# A nanobody against the strands and helices of a bacterial UPF0250 protein

A leucine at the very end of the target's chain marked this binding site. It lay in a strand close to a pair of methionines, and from there the site continued past a phenylalanine onto a helix bearing both hydrophobic and charged side chains. The target was the bacterial UPF0250 protein BN874_200086, and the binder was a nanobody (VHH).

Target sequence: MSDESLLQFPCDFPIKVMGASDPGFRALVVEQVLRHAPDLDDAQVRVRASSAGRYQSVTVIVHARDRAQLDAIYCDLSGHPQIKMVL

Starting nanobody: QVQLVESGGGLVQAGGSLRLSCAASGFTISTYNAAWYRQAPGKQRELVAAIDIRGTTFYADFVKGRFTISRGNAKNTVYLQMNSLSVEDTAVYYCATRSVLRGDVGPPYWGQGTQVTVSS

The predicted pose of the binder on its target:
Amino acid sequence: MSDESLLQFPCDFPIKVMGASDPGFRALVVEQVLRHAPDLDDAQVRVRASSAGRYQSVTVIVHARDRAQLDAIYCDLSGHPQIKMVL
Amino acid sequence: QVQLVESGGGLVQAGGSLRLSCAASGFTISTYNAAWYRQAPGKQRELVAAIDIRGTTFYADFVKGRFTISRGNAKNTVYLQMNSLSVEDTAVYYCATRSVLRGDVGPPYWGQGTQVTVSS
């Protein structure tokens, strides 16, 4: 199934990244995204920690310019050993 | 033609249980990450539970062990078993799926939602 006809670039594409509640987790996620989107700024990133402190989520609103950029970001995040899940 | 259809919602007494279903058509749901979200009136939509293609699960803290996300791949369906329901769980529950295959990442598909109402 393809959704290329539904996804039009440029677009704002939210990616939610889940991982351990480590102080460096936000920076880790941002570093991965910056490799492909060097214009990422702080307003595009939101962090939520679990109340029990076991997990945190980082949501990045990527200003995606094309599918190759978006795929590269998603693949780097999904392949990182410290990232539990990408949504 | 891609479609997600949620079902299993309804009215239930506090302490009761419901099983929500998210049936997919037009694609194979087992190759997609899937999640349940909910939205109560006047509140923002919030993640409840998620399951990736490897079977790894995630639950929001408010779940506190009461809900279980699972797959029924033979039925092309994702489930949310909700136990020990309280009034605070009253919301519209939405299923969302997203392809995570390299070269095929795209926006999530969403269902239309199913209402869960918990009475005290």

All structures and effects on binding here were computed, so they are plausible estimates and not measurements. Residues are numbered sequentially along each chain, without an antibody numbering scheme.

In the starting model, the terminal leucine, target L87, lay against binder L47 and A50 and formed a backbone hydrogen bond with binder R98. The nanobody's CDR2 covered target M18, Y55 and M85, while its CDR3 reached across target F13 to the helix carrying R67 and Y74. Each variant was made from the best design so far, and its mutations were kept only if it ranked higher.

## The rim near the target's N-terminus

The first variant combined R102E and Y109M in CDR3, and it ranked lower than the starting design. Binder R102 had only grazed target C75, while binder Y109 had rested on target M1. With one charge reversed and an aromatic ring removed, the nanobody could not be placed reliably on the target. The loss could not be assigned to either mutation, and both were dropped.

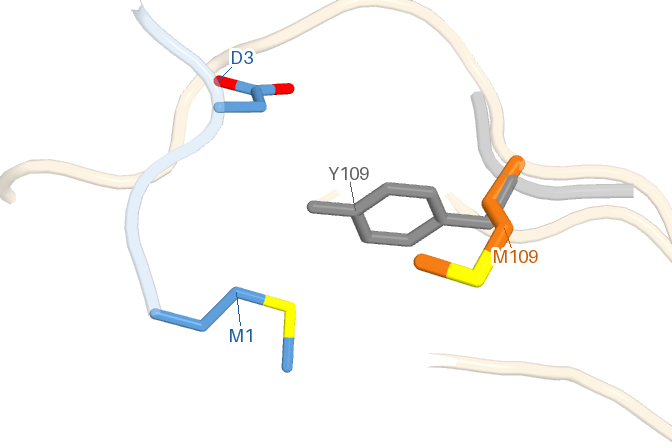
Y109M is laid onto the earlier design's pose near target M1 and D3, with the old side chain in gray, the new one in orange and the target's residues in blue. Only one of the repeated predictions is pictured each time, with dashes for its possible hydrogen bonds; the description keeps to bonds found in a majority of the models.

Y32F, in CDR1, was predicted to be harmless but brought no gain. The tyrosine had brushed target M1, and the phenylalanine made no lasting contact. Removing a hydroxyl from so peripheral a residue apparently mattered little, and the starting design remained the best so far.

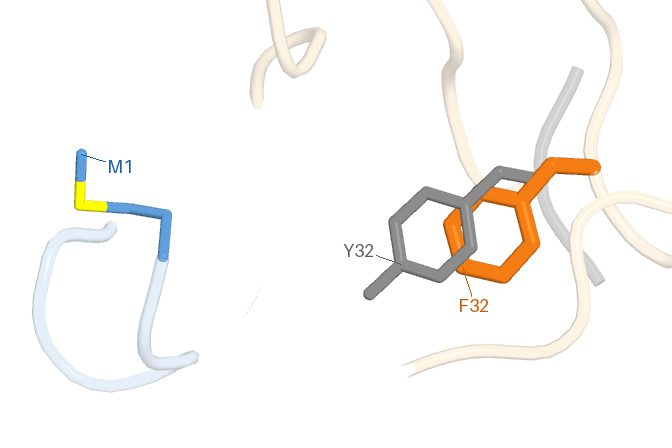
Binder Y32F is shown beside target M1.

## CDR3 against the helix

The CDR3 pair D104Y and V105I raised the predicted affinity. Binder D104 had made only glancing contact with target M1, R67 and D71, whereas Y104 lay against target E4 and R67. Binder V105 had already touched target F13 and Y74 and hydrogen-bonded through its backbone to R67. Isoleucine kept those contacts, reached target I15 and L70, and added a backbone hydrogen bond to D71. Elsewhere, binder R98 lost its contact with target Y74.

The longer branched side chain plausibly filled the hydrophobic space between strand and helix more fully, while the tyrosine replaced a negative charge in an acidic neighbourhood. This variant could not separate the two effects. Both mutations were carried forward.

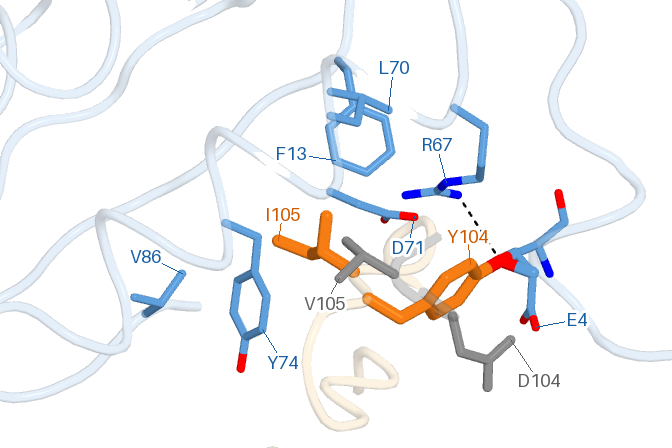
Binder V105I and D104Y are shown with target E4, F13, R67, L70, D71 and Y74.

T56L in CDR2, together with P107F in CDR3, was predicted to be harmful. Binder T56 had been in light contact with target M85, and binder P107 had sat against target D3 and L7. The variant had no dependable bound arrangement. Losing the proline may have loosened the loop, or either larger side chain may have fitted poorly. Neither mutation was kept.

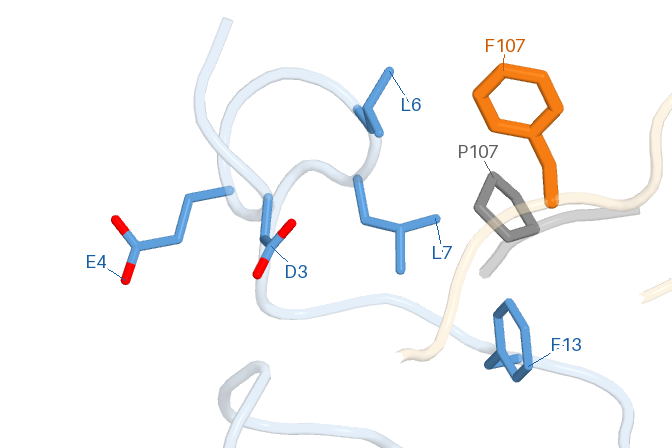
Binder P107F is shown among target D3, E4, L6, L7 and F13.

## The strand face and the middle of CDR3

With F58W in CDR2 and R98L in CDR3, the nanobody was expected to be a much weaker binder. Binder F58 had covered target M18 and Y55. Binder R98 had leaned on target L87 and hydrogen-bonded to the backbone of P14 and L87. No trustworthy complex emerged for the variant, and it was discarded. A leucine side chain cannot donate hydrogen bonds, which offered one explanation, but the bulkier tryptophan could also have been responsible.

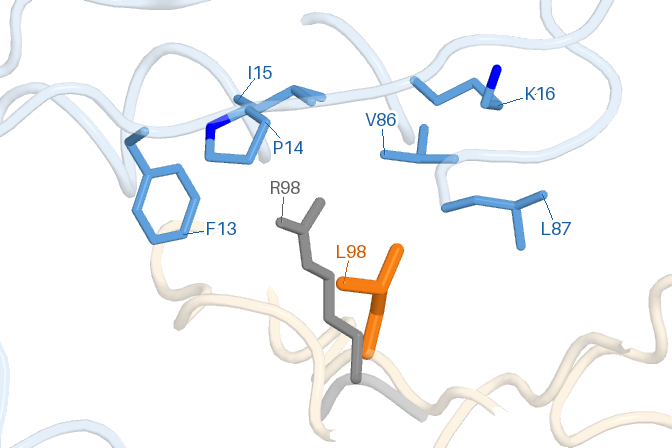
Binder R98L is laid onto the earlier design's pose beside target F13, P14, I15, K16, V86 and L87.

G103S, in CDR3, ranked higher and became part of the best design so far. Serine skimmed target D71, Y74 and C75 just as glycine had, so the contacts did not explain the gain. One possibility was that serine, which allows fewer backbone conformations, steadied the loop.

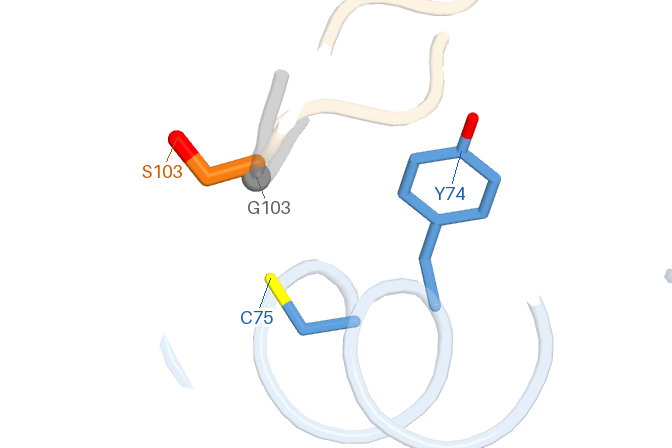
Binder G103S is shown next to target Y74 and C75.

L101R and P108L, both in CDR3, were predicted to be helpful as a pair and were carried forward. Binder L101 had made a backbone hydrogen bond to target Y74, which R101 only grazed. Binder P108 had rested on target P14, whereas L108 had no consistent partner. Both mutated positions therefore lost contact, although binder R98 now lay against target F13. The loop may have settled differently, or the added positive charge may have suited the target's acidic N-terminal segment, but neither mutation could be credited alone.

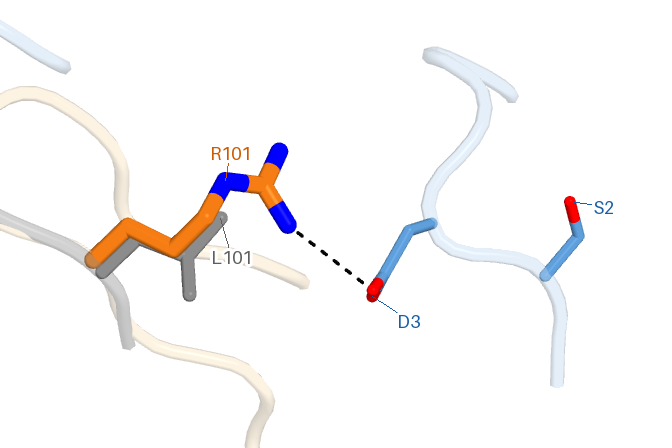
Binder L101R is shown with target S2 and D3.

Predicted affinity fell sharply with the CDR3 mutations R102G and I105P. Binder R102 had lightly touched target Y74, C75 and S78. Binder I105 had been nestled among target F13, I15, L70 and Y74, with backbone hydrogen bonds to R67 and D71. The variant could not be positioned with confidence and was set aside. Proline lacks both a backbone NH and the reach of isoleucine, so it could have disrupted bonding and packing together, although a more flexible glycine at 102 may have contributed.

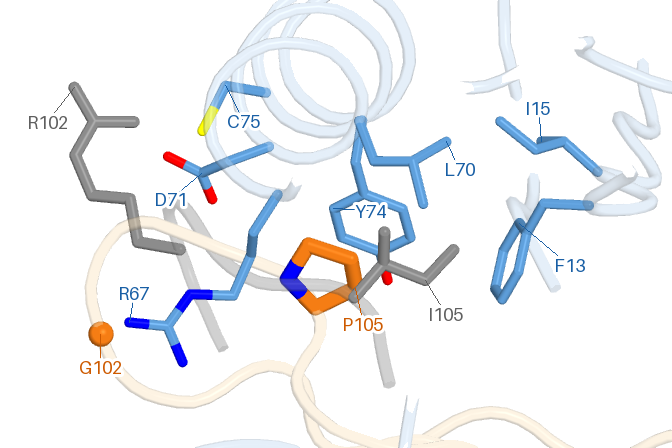
Binder I105P and R102G are shown with target F13, I15, R67, L70, D71, Y74 and C75.

S99T, also in CDR3, ranked lower and was not kept. Serine had made no lasting contact with the target. Threonine brushed target D3, and binder Y109 came to rest on D3 as well. These added contacts did not account for the decline, though a side chain branched close to the backbone may have suited the loop less well.

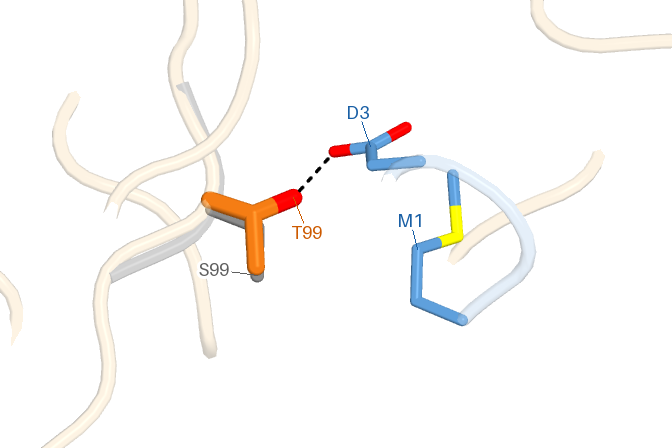
Binder S99T is shown near target M1 and D3.

## Around the target's C-terminus and the base of CDR3

A variant carrying F58V and R98L ranked far lower. In the best design so far, binder F58 had spanned target M18, Y55 and M85, while binder R98 had contacted F13 and L87 and bonded to the backbone of P14 and L87. The variant yielded no reliable complex and was dropped. Both variants containing R98L had now fared very poorly, which cast suspicion on the loss of arginine. However, each had also replaced F58, so the cause was not isolated.

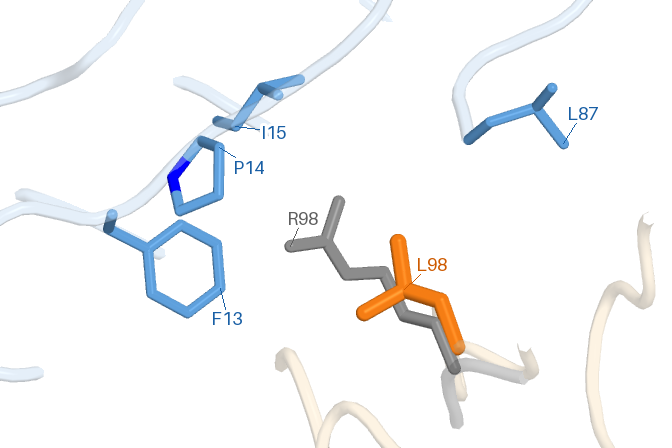
Binder R98L is laid onto the earlier design's pose with target F13, P14, I15 and L87.

On its own, A50V in CDR2 was predicted to be very harmful. The alanine's methyl group had sat directly against target L87, and with valine the nanobody had no convincing placement. The likely reason was lack of room, since a larger hydrophobic side chain helps only where there is space to fill. Alanine was retained.

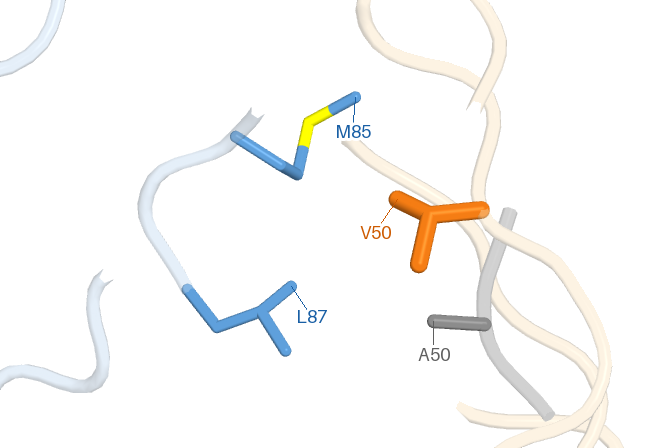
Binder A50V is shown against target M85 and L87.

T97Q, at the base of CDR3, left the predicted affinity about the same. Neither threonine nor glutamine made sustained contact with the target, which fitted the neutral result. The best design so far kept T97.

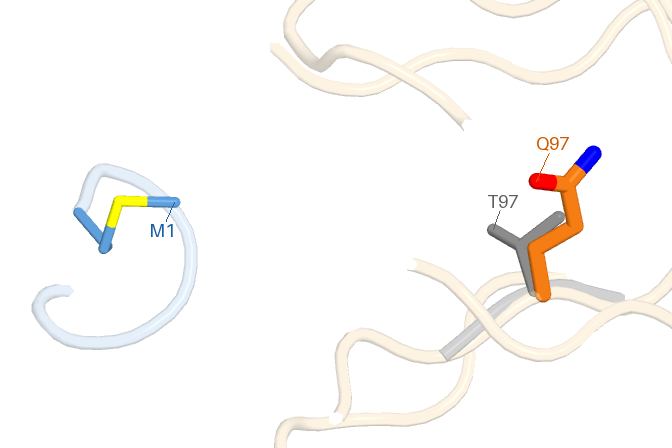
Binder T97Q is shown with target M1.

## CDR1 and CDR3 across helix and strands

The Y104N variant was expected to be a weaker binder. Binder Y104 had by now been lying across target R67 and D71, whereas asparagine reached only D71. A broad aromatic ring can lie along an arginine side chain in a way that a short amide cannot, so the lost contact with R67 was a reasonable explanation. Tyrosine stayed.

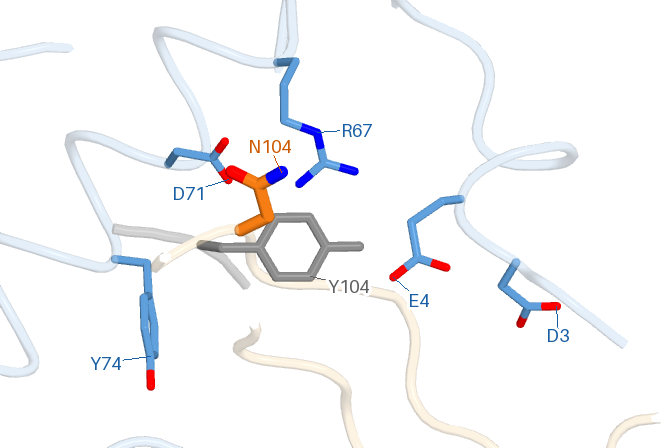
Binder Y104N is shown among target D3, E4, R67, D71 and Y74.

Together, N33F in CDR1 and G106F in CDR3 lowered the predicted affinity greatly. Binder N33 had hydrogen-bonded to the backbone of target V86, and binder G106 had just reached target F13. The variant's position on the target was too uncertain to interpret. Phenylalanine could not have supplied the asparagine's side-chain hydrogen bond, and either new ring might have crowded the interface. Both mutations were dropped.

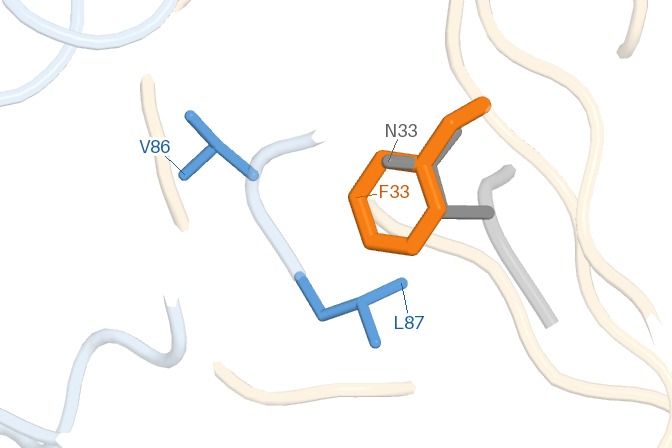
Binder N33F is shown beside target V86 and L87.

S99H with Y104D, both in CDR3, ranked far lower and was also dropped. Histidine at binder position 99, like serine, found no steady partner. At 104, the tyrosine's contacts with target R67 and D71 gave way to a negative charge close to the negative D71. Binder R101 gained a backbone hydrogen bond to target Y74, which evidently did not compensate. Repulsion could explain why this variant fell further than Y104N. Still, position 99 had already been sensitive to threonine, so the histidine could not be cleared.

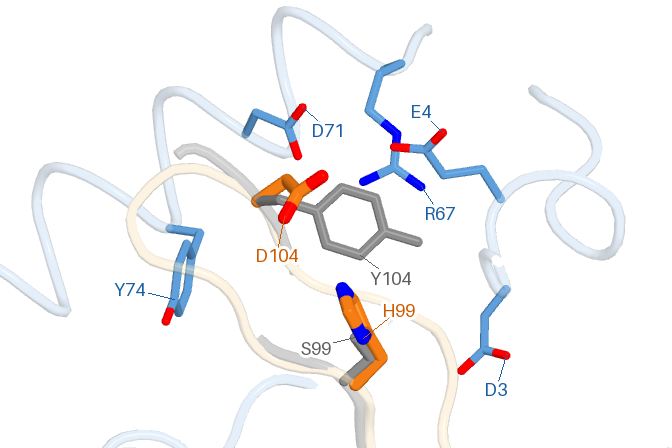
Binder Y104D and S99H are shown with target D3, E4, R67, D71 and Y74.

The single mutation R98K was predicted to be strongly harmful. Lysine still touched target L87 and bonded to its backbone, but it lost the hydrogen bond to the backbone of P14 and the contact with F13. Binder I105 also lost touch with target I15, while binder Y104 gained a hydrogen bond to the backbone of target E4.

Because lysine preserved the positive charge, the result pointed to arginine's shape and bonding. Its flat guanidinium group donates hydrogen bonds in several directions, which probably let it bridge separate strands of the target. Arginine was retained.

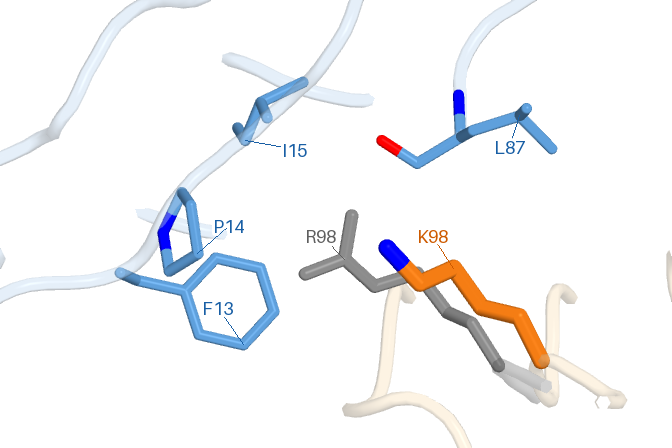
Binder R98K is shown with target F13, P14, I15 and L87.

I105V restored the starting residue in CDR3, and the predicted affinity was lower. Valine kept the contacts with target F13, L70 and Y74 and the backbone hydrogen bonds to R67 and D71, but it fell short of I15. This variant isolated one half of the earlier D104Y and V105I pair, and it suggested that isoleucine's extra carbon contributed by reaching deeper into the hydrophobic patch. Isoleucine stayed.

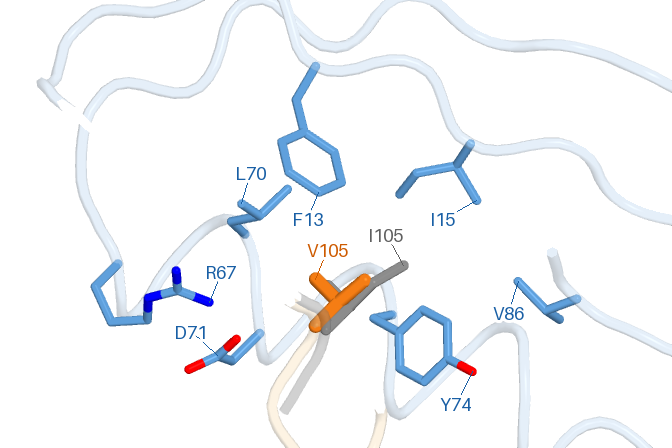
Binder I105V is shown among target F13, I15, R67, L70, D71 and Y74.

A34G, in CDR1, was predicted to be helpful and was kept. Neither alanine nor glycine engaged the target in any steady way, so the contacts offered no explanation. An indirect effect on the neighbouring binder residue N33 was conceivable but was not demonstrated.

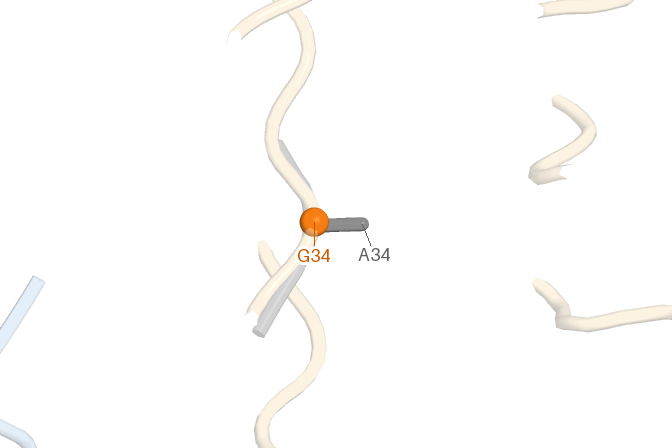
Binder A34G is shown with no target residue close enough to be drawn.

## The whole interface

The best design overall carried A34G, L101R, G103S, D104Y, V105I and P108L. It ranked far higher than the starting nanobody, and its interface was predicted with moderate confidence.

Final nanobody: QVQLVESGGGLVQAGGSLRLSCAASGFTISTYNGAWYRQAPGKQRELVAAIDIRGTTFYADFVKGRFTISRGNAKNTVYLQMNSLSVEDTAVYYCATRSVRRSYIGPLYWGQGTQVTVSS

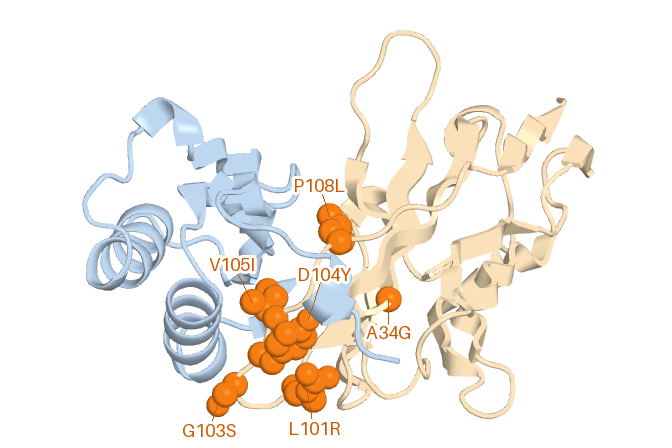
The whole final complex is shown with the target in pale blue, the binder in pale orange and the side chains that differ from the start as orange spheres.

At the centre of the interface, the predictions favored arginine at binder position 98, where it linked the backbone of target P14 and L87 and lay against F13. At 105 they favored isoleucine over valine, as a hydrophobic side chain long enough to reach target I15 among F13, L70 and Y74, on a backbone able to bond to the helix. At 104 they favored tyrosine, whose ring rested on target E4 and R67 in the final model.

On the strand face, the predictions favored a small side chain at binder position 50, with alanine against target L87. The best design also kept binder N33 bonded to the backbone of target V86, and binder F58 over target M18, Y55 and M85, although neither was mutated alone. In the binder's framework, L47 covered target M18 and L87, and D61 bonded to the target loop from S50 to A52, but these positions were not tested.

Around these contacts, the predictions favored serine at binder position 103 and glycine at 34, for reasons the contacts did not reveal. They also favored binder R101 and L108 as a pair, with R101 forming a salt bridge to target E4 in the final model.

The changes to avoid, according to the single mutations, were lysine at 98, a shorter side chain at 104 or 105, added bulk at 50 and threonine at 99. With less certainty, because they came in pairs, the predictions also disfavored leucine at 98, proline at 105, large rings at 33 and 106, and an acidic side chain at 104 facing target D71.